Minibinder variants against monkeypox virus profilin

The target is profilin from monkeypox virus: MAEWHKIIEDISKNNKFEDAAIVDYKTTKNVLAAIPNRTFAKINPGEVIPLITNHNILKPLIGQKFCIVYTNSLMDENTYAMELLTGYAPVSPIVIARTHTALIFLMGKPTTSRRDVYRTCRDHATRVRATGN

The starting binder, which serves as the first template: MPSYKEYAQSAYEEEKKKNPEGAIESFQELIPKLEEIVEEDDKLSEEEKKESKKLLQELLAKYEKQDAEERARQ

Predicted starting complex, target first:
Amino acid sequence: MAEWHKIIEDISKNNKFEDAAIVDYKTTKNVLAAIPNRTFAKINPGEVIPLITNHNILKPLIGQKFCIVYTNSLMDENTYAMELLTGYAPVSPIVIARTHTALIFLMGKPTTSRRDVYRTCRDHATRVRATGN
Amino acid sequence: MPSYKEYAQSAYEEEKKKNPEGAIESFQELIPKLEEIVEEDDKLSEEEKKESKKLLQELLAKYEKQDAEERARQ
């Protein structure tokens, strides 16, 4: 619990990122922590369910806005990441990384490299997984 | 498995519904980013990368023409 807010706090201090949220996918599918007043804070359970159940998802709604999936290894236990672009301007890179209990959503600024968003998001998920979460 | 062109078409169609005035601007931002992704896709041959980028540019030109025609009728 306390670690979710610390992850969001760390992300918020980094100027490369535009938005972030951590969302449960095991039980309630509610937002556990998020940058306030941004798109990912609005993620609802109906948006979470297709991400974990539809392995061929292309146009998920995330915070009621369409995104485009171009790489999906979210449910792979070695990779546990999905890569997206916003389907709207400014077109920005998104990564979703899966822990044992939660999904970490991270959006870069339009100029942030896709690799930086991927590494940051996945590294947070890896560290959380190491704690059993 | 949709092609990169199909990804782009779907994105435009959905944004056009929600933001008809701004959809073309979003699409103009999207296409270069998809071309970068195509170039980095190790599953594609060089010929396939070139063809994919060509198709993305043709789609951009098509929607730019449609947008211009719509604005002219208004």

Every structure and effect on binding described here comes from computation rather than experiment.

Q: Would the S26->G/K33->G candidate bind the target more weakly than the template, or more strongly?

A: Far more weakly, by prediction. In the template's second helix, S26 touches target Y88 and A89, K33 touches target L85 and V91, and each hydrogen-bonds to the target backbone. The candidate cannot be placed reliably. Glycine removes both side chains and may loosen the helix, but the two changes cannot be judged separately.

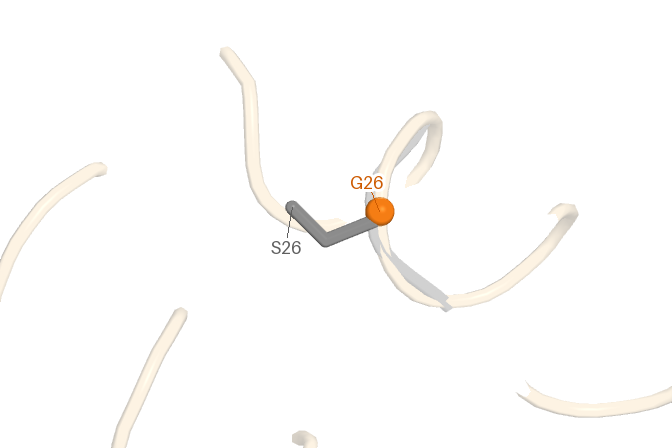
S26->G with the old binder overlaid on the new pose, the old side chain gray and the new orange; target residues, blue elsewhere, are too distant to appear. Each close-up shows one of several predicted models, with close polar atoms joined by dashes; the description keeps to bonds found in a majority of the models.

Q: Is binding increased, decreased or unchanged by E25->D/L30->I?

A: Essentially unchanged in the model, so the template stays. Binder position 25 has no steady contact either way. I30 keeps the leucine's contacts with target I68 and V91 and adds G87, while contacts elsewhere are both gained and lost.

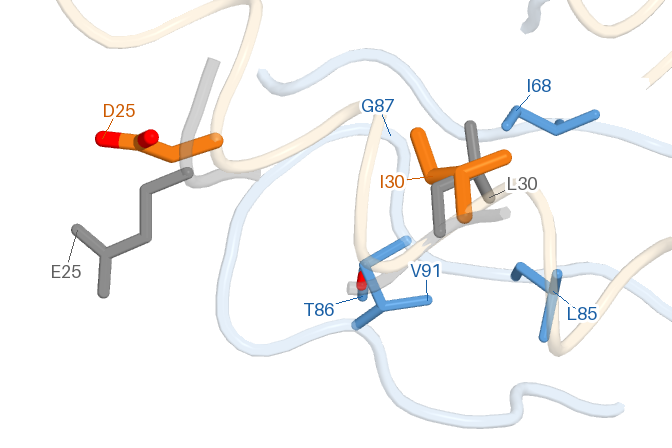
E25->D/L30->I, with target I68, L85, G87 and V91.

Q: Is E29->Y a gain-of-affinity change?

A: No, it reduces predicted affinity. Binder E29 rests against target V91 and hydrogen-bonds to its backbone. The tyrosine candidate has no dependable pose; perhaps the bulky ring cannot reproduce that bond.

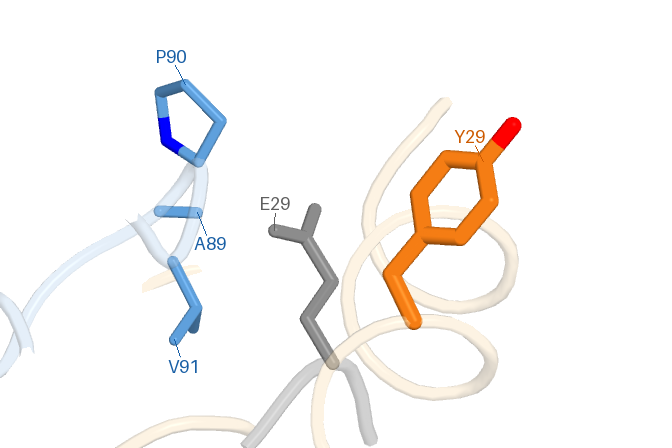
E29->Y, with target A89, P90 and V91.

Q: Does P2->L make the binder stick better?

A: No, predicted binding stays roughly where it was. Either residue in this binder loop touches target L58. Binder E14 loses its salt bridge to target K59 and binder S26 its hold on target A89, at no evident net cost.

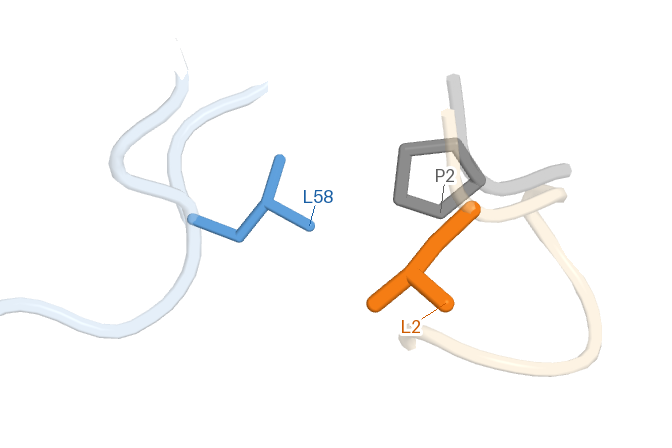
P2->L, with target L58.

Q: Only candidates that improve binding are worth keeping. Does L30->I alone qualify?

A: It doesn't; computed binding goes down. Binder L30 lies against the hydrophobic target strand residue I68 and against V91, whereas the isoleucine candidate's placement is uncertain. Branching near the backbone may suit this helix position less well, though the contacts leave unexplained why the pairing with E25->D comes out even.

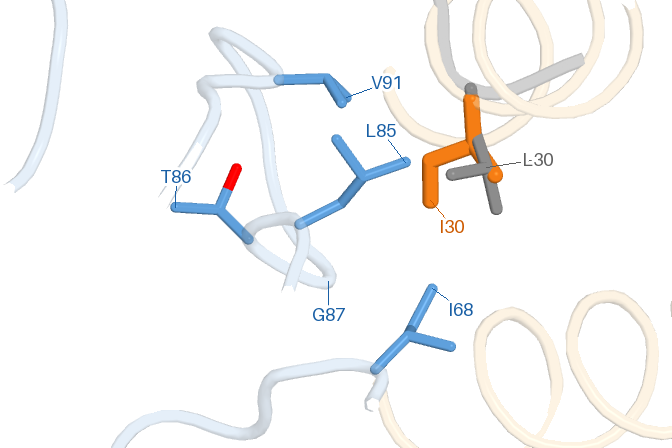
L30->I, with target I68, L85, G87 and V91.

Q: Would Y7->H weaken binding or strengthen it?

A: Strengthen it slightly, the prediction says, and this candidate becomes the template. In the binder's first helix, Y7 contacts target L58, I68 and Y70. Histidine keeps L58 and I68, gives up Y70, and hydrogen-bonds to the backbone of target V69. A smaller ring able to bond to that strand may explain the gain.

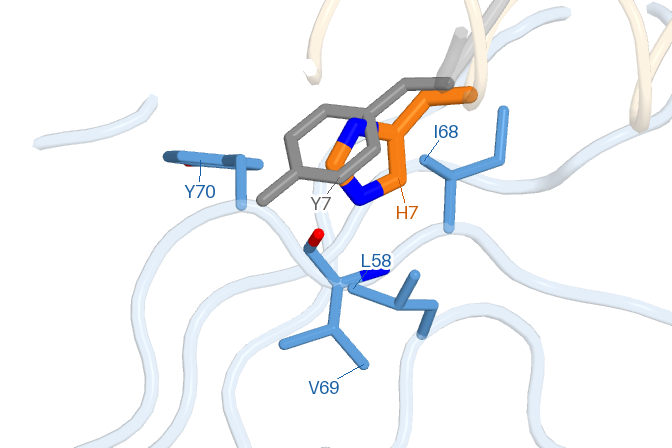
Y7->H, with target L58, I68, V69 and Y70.

Q: How should the effect of Y4->F/S10->E on binding be classified: increased, decreased or unchanged?

A: About unchanged, as modelled. Binder F4 reaches target Y70 where Y4 has no lasting contact, and E10 lies against target K59 as serine does. Binder K33 loses touch with target L85. Neither change is kept.

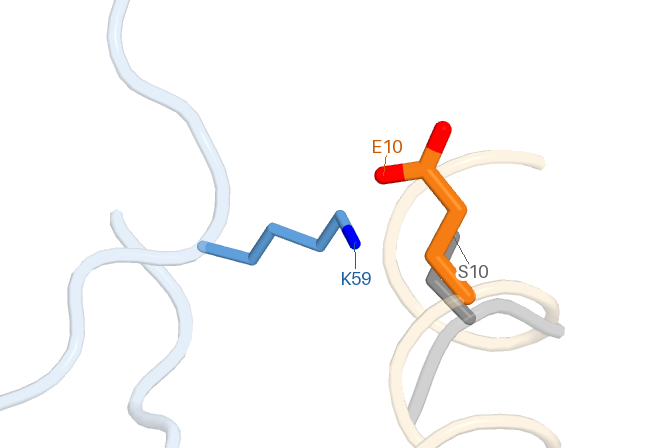
S10->E, with target K59.

Q: Does E40->M bring a gain in affinity?

A: No, predicted affinity falls sharply. E40, on the binder's second helix, forms a salt bridge with target R114. Uncharged methionine cannot, and the candidate has no trustworthy pose, suggesting that this charge pair helps anchor the helix.

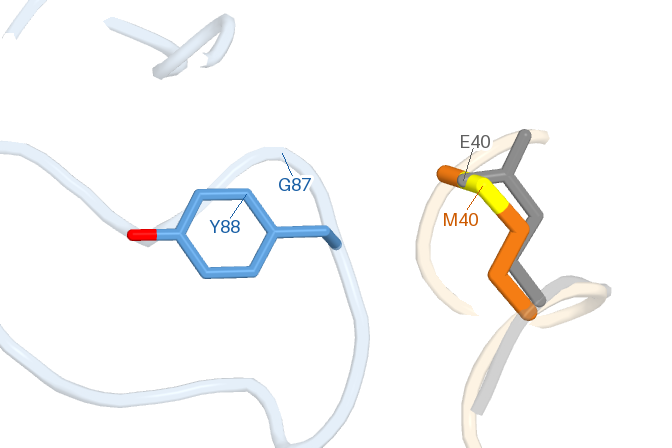
E40->M with the old binder overlaid on the new pose, showing target G87 and Y88.

Q: Does the binder hold the target better with S10->T?

A: No, expected binding is much the same, and serine stays. Threonine keeps target K59 and also reaches L58, plausibly through its extra methyl group. Binder M1 and H7 gain contacts, but E14 and E15 lose theirs with target F66 and Y88.

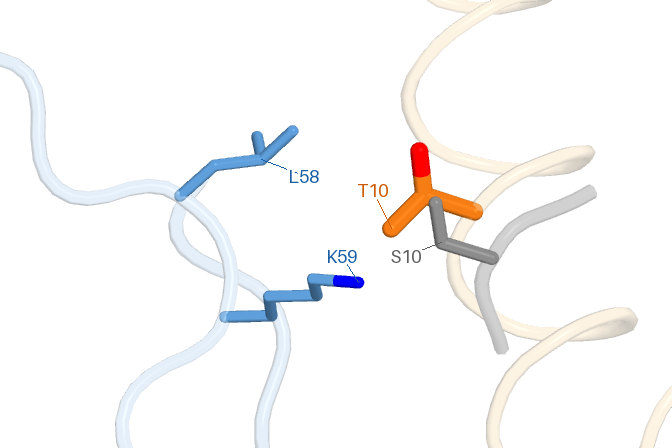
S10->T, with target L58 and K59.

Q: If improved binding is the requirement, does K18->Q qualify?

A: It qualifies; predicted binding goes up, and Q18 joins H7 in the template. Binder K18 only grazes target Q64 and F66 in the preceding template, and glutamine makes no steady contact. The contacts do not explain the gain.

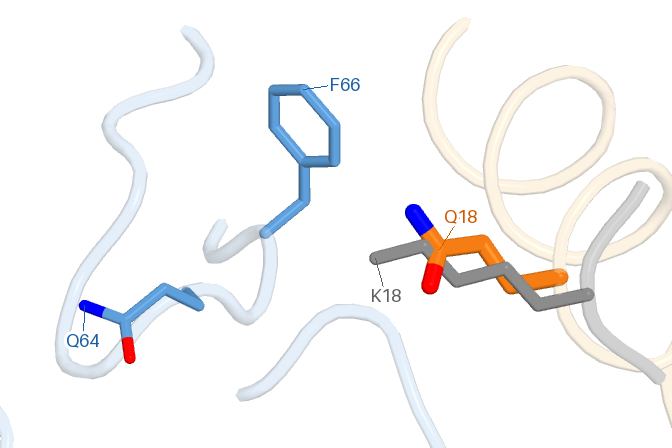
K18->Q, with target Q64 and F66.

Q: On this template, would L30->I give weaker or stronger binding?

A: Weaker, according to the model. Binder I30 retains target I68 and V91 and adds G87, while binder H7, S10 and Q18 also gain contacts. More contacts need not mean a better fit: leucine's shape or greater preference for helices may matter more.

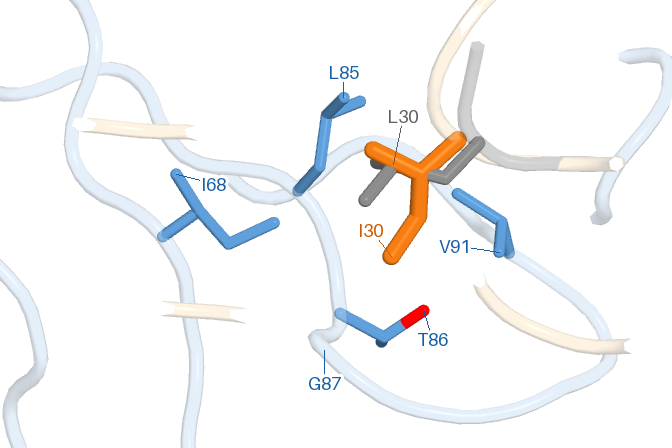
L30->I, with target I68, L85, G87 and V91.

Q: Does S10->E/P32->K leave binding increased, decreased or unchanged?

A: Greatly decreased, by prediction. Binder position 10 trades packing against target K59 for a backbone hydrogen bond to it, while position 32 has no stable contact before or after. Despite some new contacts elsewhere, binder L30 loses target I68 and binder E36 loses its salt bridge to target R114. Since S10->E is tolerated alongside Y4->F, replacing the proline may reshape the second helix, but no candidate isolates that change.

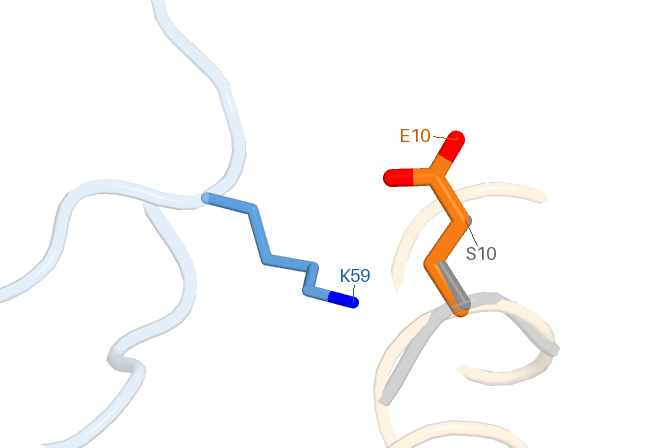
S10->E, with target K59.

Q: Is E14->I/L30->V a gain-of-affinity pair?

A: No, computed affinity drops steeply, and no reliable pose emerges. In the template, E14 lies against target F66, and L30 against target I68 and V91. Valine is shorter than leucine and branched like isoleucine, so it may fill that site poorly, although either change could be responsible.

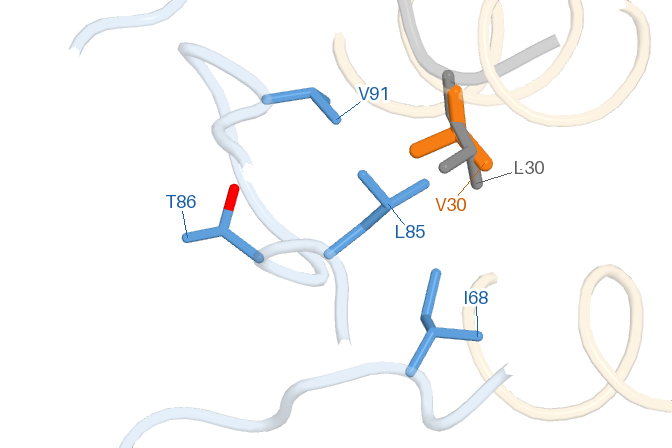
L30->V, with target I68, L85, T86 and V91.

Q: Does S26->F/E29->Q make the binder stick better?

A: Yes, predicted binding improves greatly, and both changes enter the template. Binder S26 touches target Y88 and bonds to the A89 backbone; F26 gives up that bond but spreads across target I68, G87, Y88 and V91. Binder Q29 preserves the glutamate's packing and backbone hydrogen bond at target V91. An aromatic ring covering this hydrophobic patch is a plausible explanation, but neither change is tested alone.

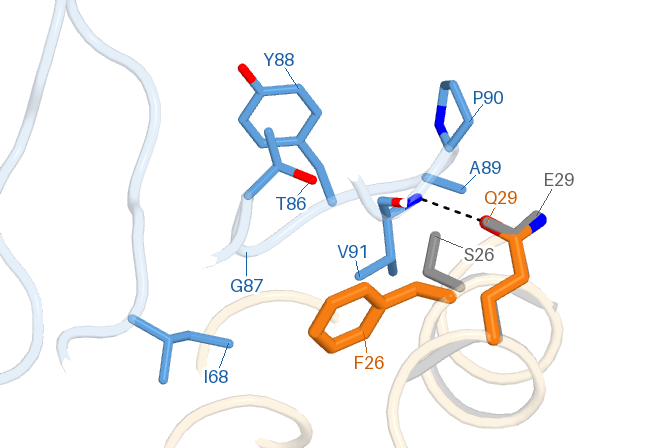
S26->F/E29->Q, with target I68, G87, Y88, A89 and V91.

Q: With a budget only for better binders, does M1->G/F26->M make the cut?

A: It doesn't; modelled binding dips slightly. Glycine loses binder M1's contact with target Y70. Binder M26 keeps target G87, Y88 and V91 and adds A89, but misses I68. Binder H7 also loses target I68 and its bond to V69. Thinner coverage of that strand may be the cost, with either change contributing.

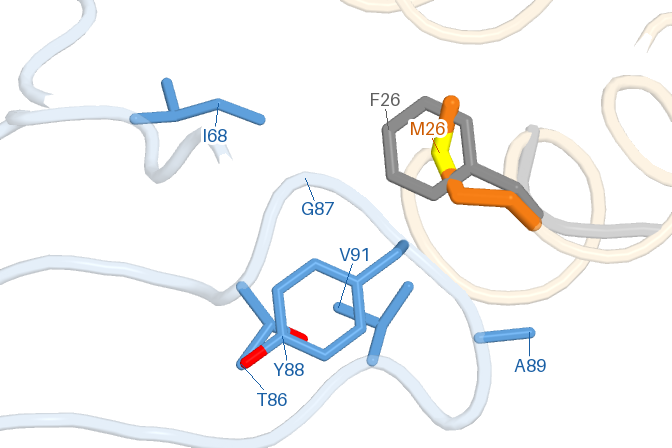
F26->M, with target I68, G87, Y88, A89 and V91.

The best design overall carries Y7->H/K18->Q/S26->F/E29->Q, has a confidently modelled interface, and is predicted to bind far better than the start: MPSYKEHAQSAYEEEKKQNPEGAIEFFQQLIPKLEEIVEEDDKLSEEEKKESKKLLQELLAKYEKQDAEERARQ

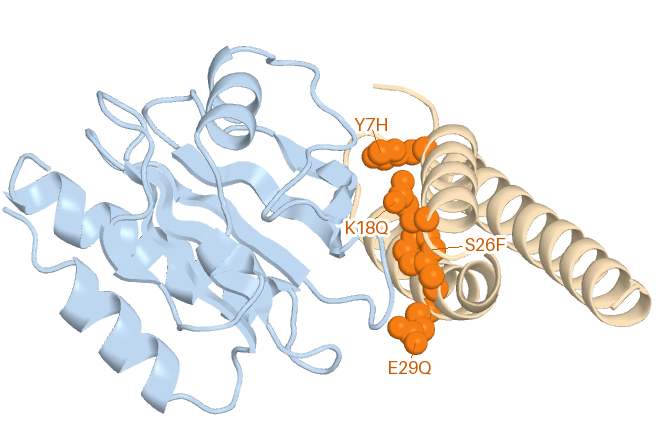
The final complex, with the target pale blue, the binder pale orange and side chains that differ from the start as orange spheres.

The predictions favor a binder that covers target I68, Y88 and V91 with hydrophobic side chains: phenylalanine at binder position 26, paired with glutamine at 29, and leucine at 30. Around these, binder H7, Q29 and K33 hydrogen-bond to the target backbone at V69, V91 and P110, and acidic binder residues E36 and E40 pair with target R114. Glutamine is preferred to lysine at binder position 18, while positions 2 and 10 tolerate some variation. In the binder, the predictions argue against isoleucine at 30, tyrosine at 29 and replacing the acid at 40 with methionine. They also disfavor glycines at 26 and 33, E14->I/L30->V and S10->E/P32->K, each judged only as a pair.